Q: The target is an aminotransferase class I/class II domain-containing protein from an Acidimicrobiaceae bacterium: MAVHGTRAYADAVERTLEVTRAGQAMIEAAPYLDLVMPATLSVLAFRREGWHQADYDVWSQKLLVDGTGLVLPTAIDGEPALRLCIVNPRTNEEDLKIIIDRLA

The starting design is an antibody Fv: VH: QVQLQQPGAELVRPGASVKLSCKASGYDFTYYSINWFKQRPDQGLEWIGRILPKFDWTHYNQKFKDKAILTVDRSSSTAYMQLSSLTSEDSAVYYCTRDNGPYRSGRAFKYWGQGTSVTVSS VL: DVVMTQTPLSLPVSLGDQASISCRSSQTLSYSYGNSYLHWYLQKPGQSPKLLIYKVSNRASGVPDRFSGSGSGTDFTLKISRVEAEDLGVYFCSQAFNGLVTFGGGTKLEIK

Predicted complex (target, then binder):
Amino acid sequence: MAVHGTRAYADAVERTLEVTRAGQAMIEAAPYLDLVMPATLSVLAFRREGWHQADYDVWSQKLLVDGTGLVLPTAIDGEPALRLCIVNPRTNEEDLKIIIDRLA
Amino acid sequence: QVQLQQPGAELVRPGASVKLSCKASGYDFTYYSINWFKQRPDQGLEWIGRILPKFDWTHYNQKFKDKAILTVDRSSSTAYMQLSSLTSEDSAVYYCTRDNGPYRSGRAFKYWGQGTSVTVSS
Amino acid sequence: DVVMTQTPLSLPVSLGDQASISCRSSQTLSYSYGNSYLHWYLQKPGQSPKLLIYKVSNRASGVPDRFSGSGSGTDFTLKISRVEAEDLGVYFCSQAFNGLVTFGGGTKLEIK
């Protein structure tokens, strides 16, 4: 890894963390979502109020089938939730808002 | 120290508009919603709405959707609420608030402005 | 909308008494793992509301331990073990289910 490649990786990580912080703020402000834990390592874990496992499964499948993105249902402390991992450095705040709006 | 500064009083005429300010300091303004409340002496607190400054993203109580407009000026860390078509029913103390924190706070409001007393009279 | 009903409307006490204030919601406030976003505030004359208890039973920083909160589902209680003069004022409960914030009508704690 060249030294200039290390700088590029550091910048990409920092941008990803900034976008994750923005996502956390959006989830906190969204009336239909509850943040499950503080954002860590570019991960957002949250729940849609009133949803059960099947609601998450249907929503996730529909999001994938129509090409919007991949957001997988997960379990946190034995209860269903969503986990959004921001691993692509080109993911921006508008991308997150589209996904969050689809949960309304 | 988180602070929310509001002017103490506004005297306005019926039918006019007023723009109330809430200047924030002591934290990163853009990442925390500002909520607004109305309190009349004969009634409890009513939630008007909230704005997330990062995205100008607003959510309103349906009762106030046609009465209030929430905006921010990020460069001055100031939130605004414009109240329109004022009547005597709008005479109240108006508070701006910030929640206790993002994680599992349940939208508990720890930080309150001092309130602006709006008086609507001819 | 979630309606919050507080009782009593007025609670006259003598200093040193125990006081109990009730808050009832029109629907259950239980979220994942039984979390309830039910909060208590005290407003003294001429002041902004002050957060006392958040999420049913957690005392906010600087709040004396004579204040305690309890309850679940639709029924919640604030207790003051020994009322002091500084505790007088109006107490409000609140909730934020579905992002809509609603308050109870208030309970005035006052001297007999």

How does it sit?

A: All structures and outcomes here are computed, not measured. With each chain numbered sequentially, VH Leu52, Phe55 and Trp57 cover the target helix around Met26, while VH Asp28 forms a salt bridge with target Arg21. VL lies near target Asp34, Arg47 and Glu49.

Q: VH Leu52 rests on target Ala25, Met26 and Ala29. What is the expected effect of VH L52F?

A: Essentially no change in predicted binding, so leucine stays. Phenylalanine meets the same residues, and nearby gains and losses may cancel.

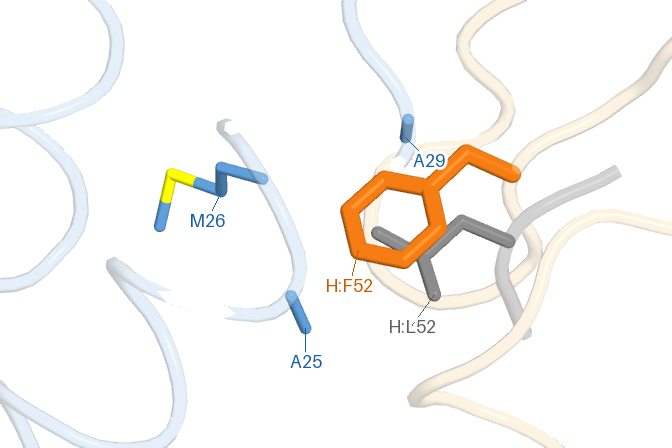
VH L52F beside target Ala25, Met26 and Ala29, with the old side chain gray, the new orange and the target blue. Only one of the repeated predictions is pictured each time, with dashes for its possible hydrogen bonds; the text follows the consensus of the predictions, so the two can differ.

Q: VH Arg50 grazes target Ala29 and Pro31, VH Arg107 hydrogen-bonds to the target backbone at Glu28 and Ala30, and VL Tyr37 contacts target Asp34. Does VH R50F + VH R107Y + VL Y37D weaken or strengthen association?

A: It greatly weakens predicted association, leaving no reliable pose. Losing arginine's hydrogen bonds and placing an acid beside target Asp34 could both contribute.

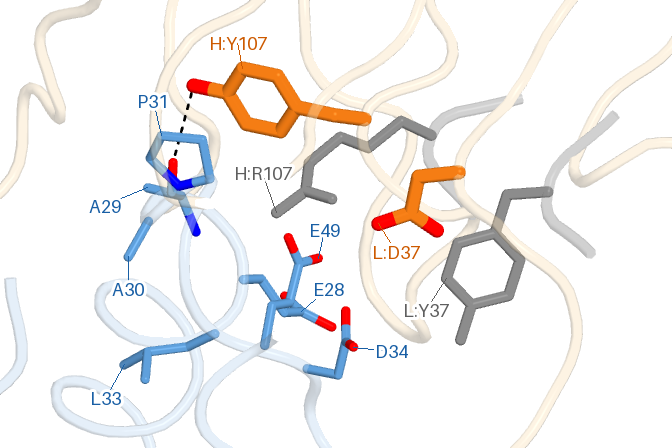
VH R107Y and VL Y37D near target Glu28, Ala30 and Asp34.

Q: VH Tyr31 touches target Arg21 and Ala22, VH Phe55 touches target Ala22, Met26 and Glu93, and VL Ser32 has no steady partner. Where does VH Y31F + VH F55W + VL S32D land?

A: Far below the working design in the predictions. Its placement is uncertain, so contacts cannot explain the drop.

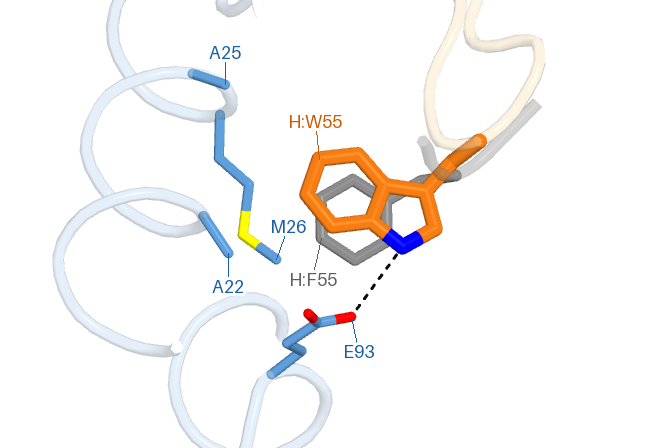
VH F55W near target Ala22, Met26 and Glu93.

Q: What should VH S33A + VH W57R + VL Y33N do? VH Ser33 brushes target Ala29, VH Trp57 covers target Met26, Ala29, Ala30 and Lys97, and VL Tyr33 meets target Arg47 and Glu79.

A: It is expected to diminish binding. No dependable pose emerges, but arginine may suit that largely nonpolar patch poorly, especially beside target Lys97.

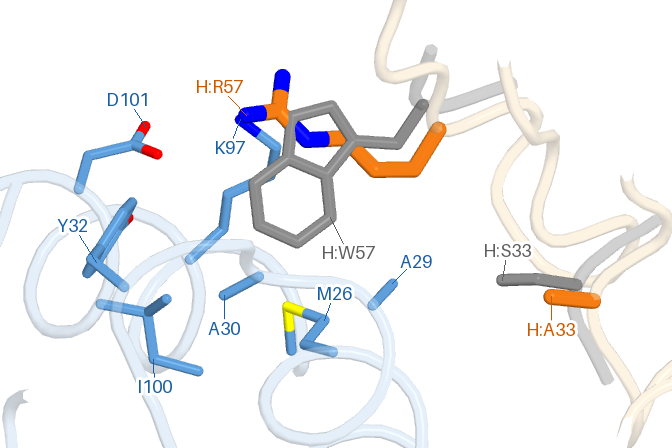
VH W57R and VH S33A, overlaid on the earlier pose, near target Met26, Ala29 and Lys97.

Q: VH Leu52 sits on the target helix, VH Gly101 skims target Glu28, and the VL Asn98 backbone hydrogen-bonds to target Glu49. Is association stronger or weaker with VH L52M + VH G101E + VL N98M?

A: It is predicted to be much weaker. The geometry is unresolved, though repulsion from target Glu28 or loss of glycine's flexibility might matter.

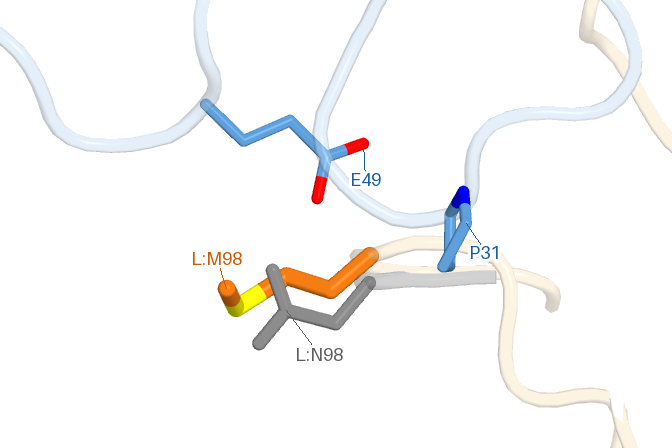
VL N98M, overlaid on the earlier pose, near target Pro31 and Glu49.

Q: VH Tyr103 lies against target Val36, Met37 and Pro38. Where does VH Y103K land?

A: Its computed binding is on par with the working design, which stays. Lysine only grazes target Glu28, but its neighbours may compensate: VH Pro102 and Arg104 reach target Pro38 and Val36, and VH Arg107 pairs with target Glu49.

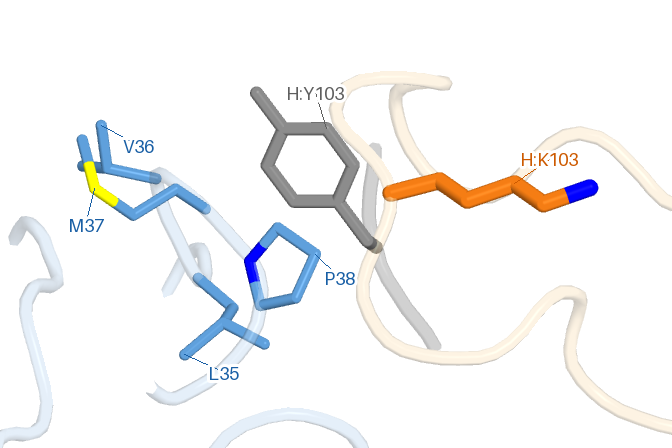
VH Y103K near target Val36, Met37 and Pro38.

Q: VH Lys54 forms a salt bridge with target Glu93. What effect should VH K54L have?

A: It is expected to enhance binding, and it joins the working design. Leucine settles against target Ala22 and Met26, VH Tyr31 gains target Ala25, and VH Phe55 trades target Ala22 for Glu94. Covering nonpolar helix surface is probably worth more here than the charge pair.

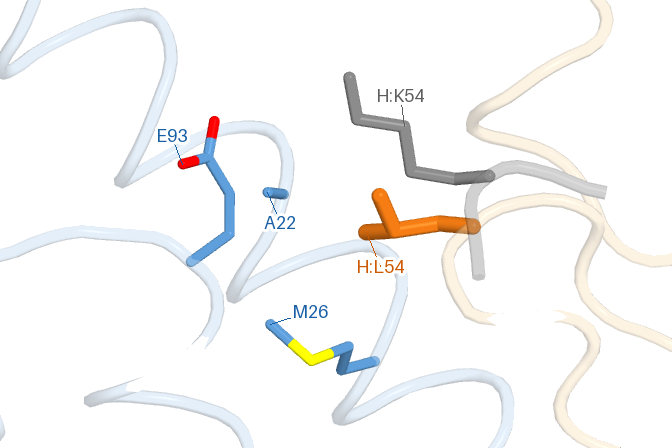
VH K54L near target Ala22, Met26 and Glu93.

Q: Does VH Y31P + VH R50E + VH L54F weaken or strengthen association? VH Tyr31 and Leu54 line the target helix between Arg21 and Met26, and VH Arg50 now hydrogen-bonds to the target Ala29 backbone.

A: It sharply weakens modelled association, with no trustworthy placement. Proline could distort its loop, glutamate cannot donate that hydrogen bond, and phenylalanine might crowd the helix.

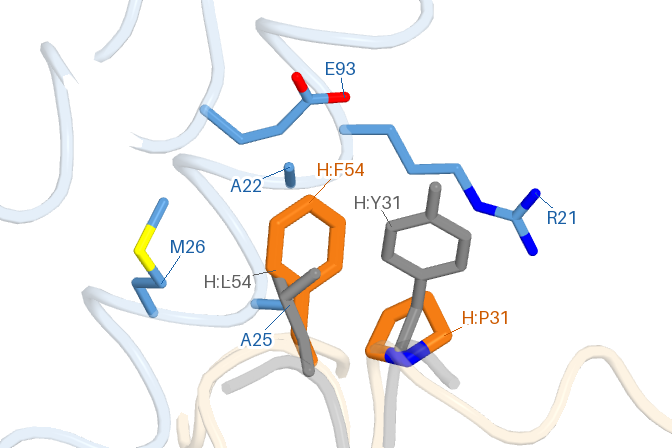
VH Y31P and VH L54F, overlaid on the earlier pose, near target Arg21, Ala22 and Met26.

Q: VH Phe55 and Trp57 both contact target Met26 and Lys97, while VH Asp99 sits near the like-charged target Glu28. Where does VH F55W + VH W57E + VH D99S fall?

A: Far below the working design, as computed. No clear pose emerges, but replacing a large aromatic with an acid plausibly disrupts the nonpolar core.

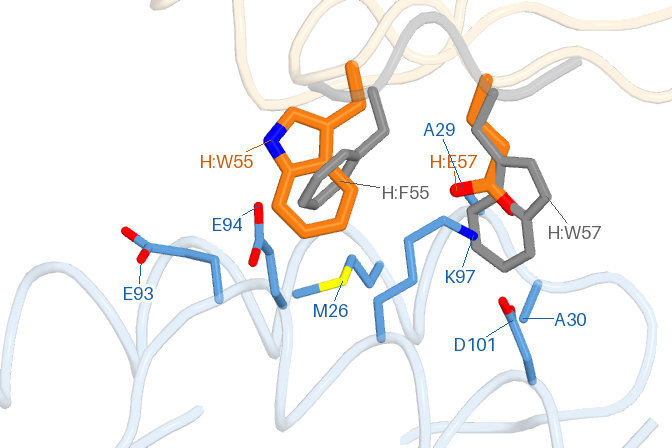
VH F55W and VH W57E near target Met26, Ala29 and Lys97.

Q: What is expected from VH D99T alone, which removes that acid near target Glu28?

A: No appreciable effect on predicted binding, so aspartate stays. Threonine makes only marginal contact with target Glu28, and the result suggests the repulsion costs little.

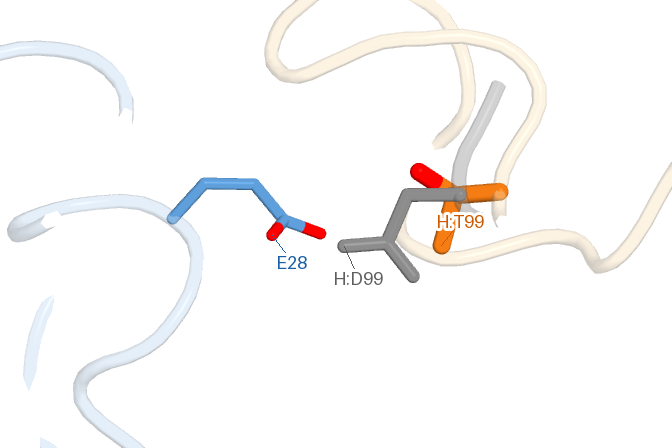
VH D99T beside target Glu28.

Q: VH Asp28 pairs with target Arg21, VH Phe55 touches target Met26, Glu93, Glu94 and Lys97, and VL Tyr37 hydrogen-bonds to target Asp34. Does VH D28E + VH F55W + VL Y37G strengthen or weaken association?

A: It weakens it in the predictions. Glutamate loses the salt bridge, tryptophan loses target Lys97, and glycine has no steady contact. Hydrogen bonds to the target Ala29 backbone also disappear. Any of these losses could contribute.

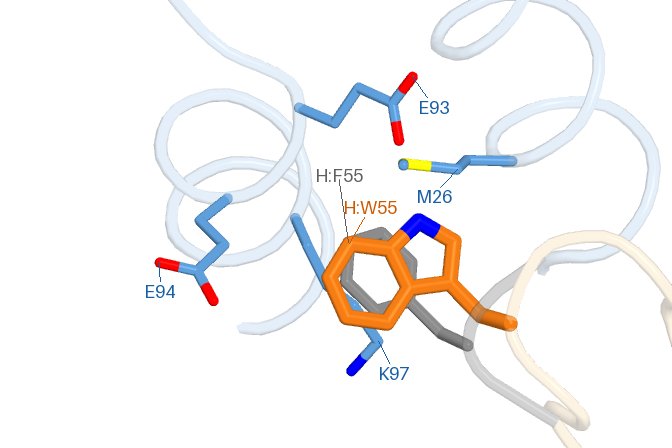
VH F55W near target Met26, Glu93, Glu94 and Lys97.

Q: VH Tyr32 brushes target Arg21, VH Tyr103 contacts target Met37 and Pro38, and VH Gly106 has no steady partner. Where does VH Y32H + VH Y103K + VH G106K land?

A: Above the working design in predicted binding, so all three mutations carry forward. VH Lys106 lies along target Glu28 and hydrogen-bonds to the target backbone at Ala30 and Leu33. VH Lys103 touches target Pro38, while VH His32 makes no lasting contact. The added reach at VH 106 may outweigh polar contacts lost elsewhere with target Ala29 and Asp34, though this step does not isolate it.

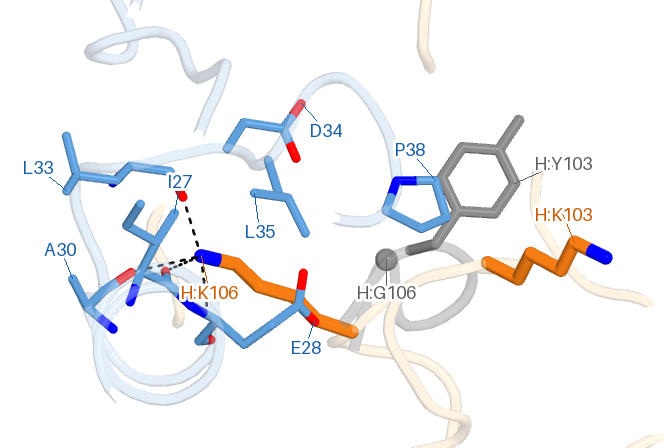
VH G106K and VH Y103K near target Glu28, Ala30, Leu33 and Pro38.

Q: What should VH Y31I + VH L52M + VL Y33P do? VH Tyr31 covers target Arg21, Ala22 and Ala25, VH Leu52 covers target Ala25, Met26 and Ala29, and VL Tyr33 now meets target Asp34 and Arg47.

A: It is expected to diminish binding. Isoleucine keeps only target Ala25, methionine loses target Met26, and proline touches target Glu79 instead. VH Asn100 gains a hydrogen bond to target Glu28, but VH Asp28 loses its salt bridge. Thinner coverage of the helix may be part of the cost.

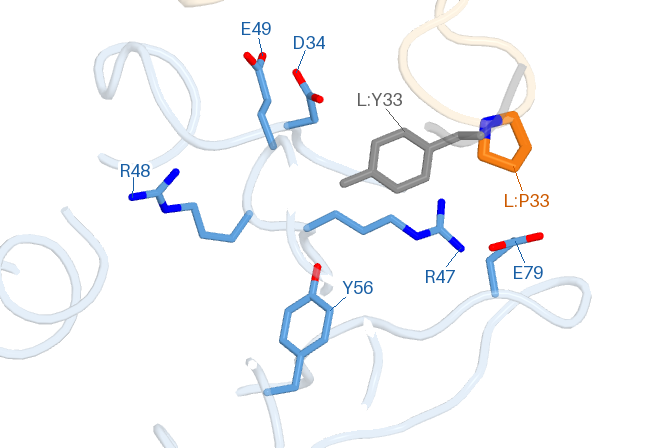
VL Y33P near target Asp34, Arg47 and Glu79.

Q: VH Lys103 touches target Pro38, VL Tyr31 has no steady partner, and VL Tyr33 rests against target Asp34 and Arg47. Does VH K103Y + VL Y31N + VL Y33N weaken or strengthen association?

A: It strengthens predicted association and becomes the working design. The restored VH Tyr103 still meets target Pro38. Both asparagines hydrogen-bond to target Asp34, and VL Asn33 also bonds to target Arg47 and the Leu35 backbone. VL Ser32 replaces VL Asn98 in bonding to target Glu49. Small amides, which both donate and accept hydrogen bonds, seem to suit this polar patch. Still, VL Y33N also appears in the losing combination with VH W57R, so it guarantees no gain.

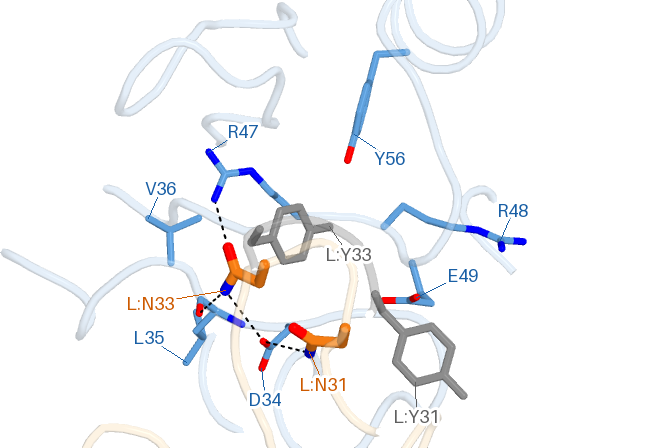
VL Y33N and VL Y31N near target Asp34, Leu35, Arg47 and Glu49.

Q: VH Leu52 still covers target Ala25, Met26 and Ala29, while VH His59 contacts target Pro31 and VL Gly99 just reaches it. Where does VH L52F + VH H59Y + VL G99S land?

A: Below the working design, by prediction. The new side chains meet the same partners, but VH Leu54 loses target Ala22, and VH Trp57 loses target Ala30 and Ile100. Since VH L52F alone is about neutral in the starting design, the combined bulk or changed surroundings may be responsible.

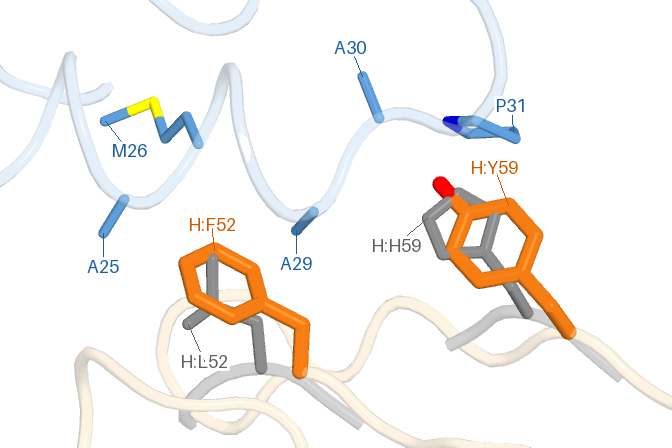
VH L52F and VH H59Y near target Ala25, Met26, Ala29 and Pro31.

Q: Which design is best overall?

A: The one carrying VH Y32H + VH K54L + VH G106K + VL Y31N + VL Y33N, predicted to bind far better than the start: VH: QVQLQQPGAELVRPGASVKLSCKASGYDFTYHSINWFKQRPDQGLEWIGRILPLFDWTHYNQKFKDKAILTVDRSSSTAYMQLSSLTSEDSAVYYCTRDNGPYRSKRAFKYWGQGTSVTVSS VL: DVVMTQTPLSLPVSLGDQASISCRSSQTLSNSNGNSYLHWYLQKPGQSPKLLIYKVSNRASGVPDRFSGSGSGTDFTLKISRVEAEDLGVYFCSQAFNGLVTFGGGTKLEIK

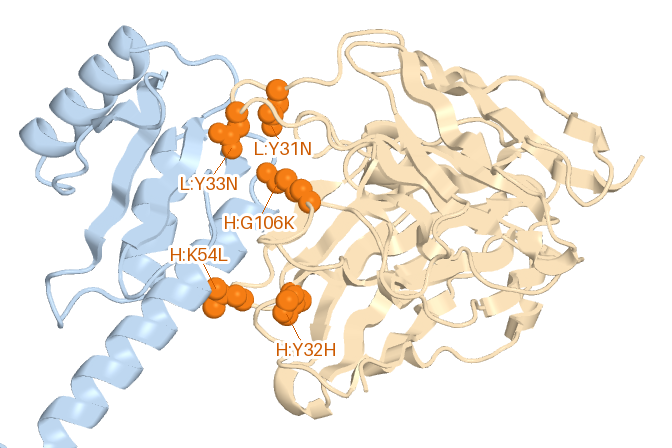
The whole final complex, with the target pale blue, the binder pale orange and side chains that differ from the start as orange spheres.

Q: What does this target want from a binder?

A: The predictions favor nonpolar coverage of the target helix around Met26, supplied by VH Tyr31, Leu52, Leu54, Phe55 and Trp57. Leucine at VH 54 is the only gain isolated by a single mutation.

Around that core, they favor polar partners: VH Asp28 for target Arg21, and long, positive donors at VH 106 and 107 for the target backbone, with VH Lys106 also pairing with target Asp34. Small amides at VL 31 and 33 join VL Asn35 and Tyr37 around that same acid, and VL Ser32 serves target Glu49. VH 99 and 103 tolerate the changes tried.

They disfavor combinations that put charge at VH 57 or tryptophan at VH 55, add bulk at several helix-side positions, or replace VH Arg50, VH Arg107 or VL Tyr37. Those cautions come from grouped mutations, so individual blame remains uncertain.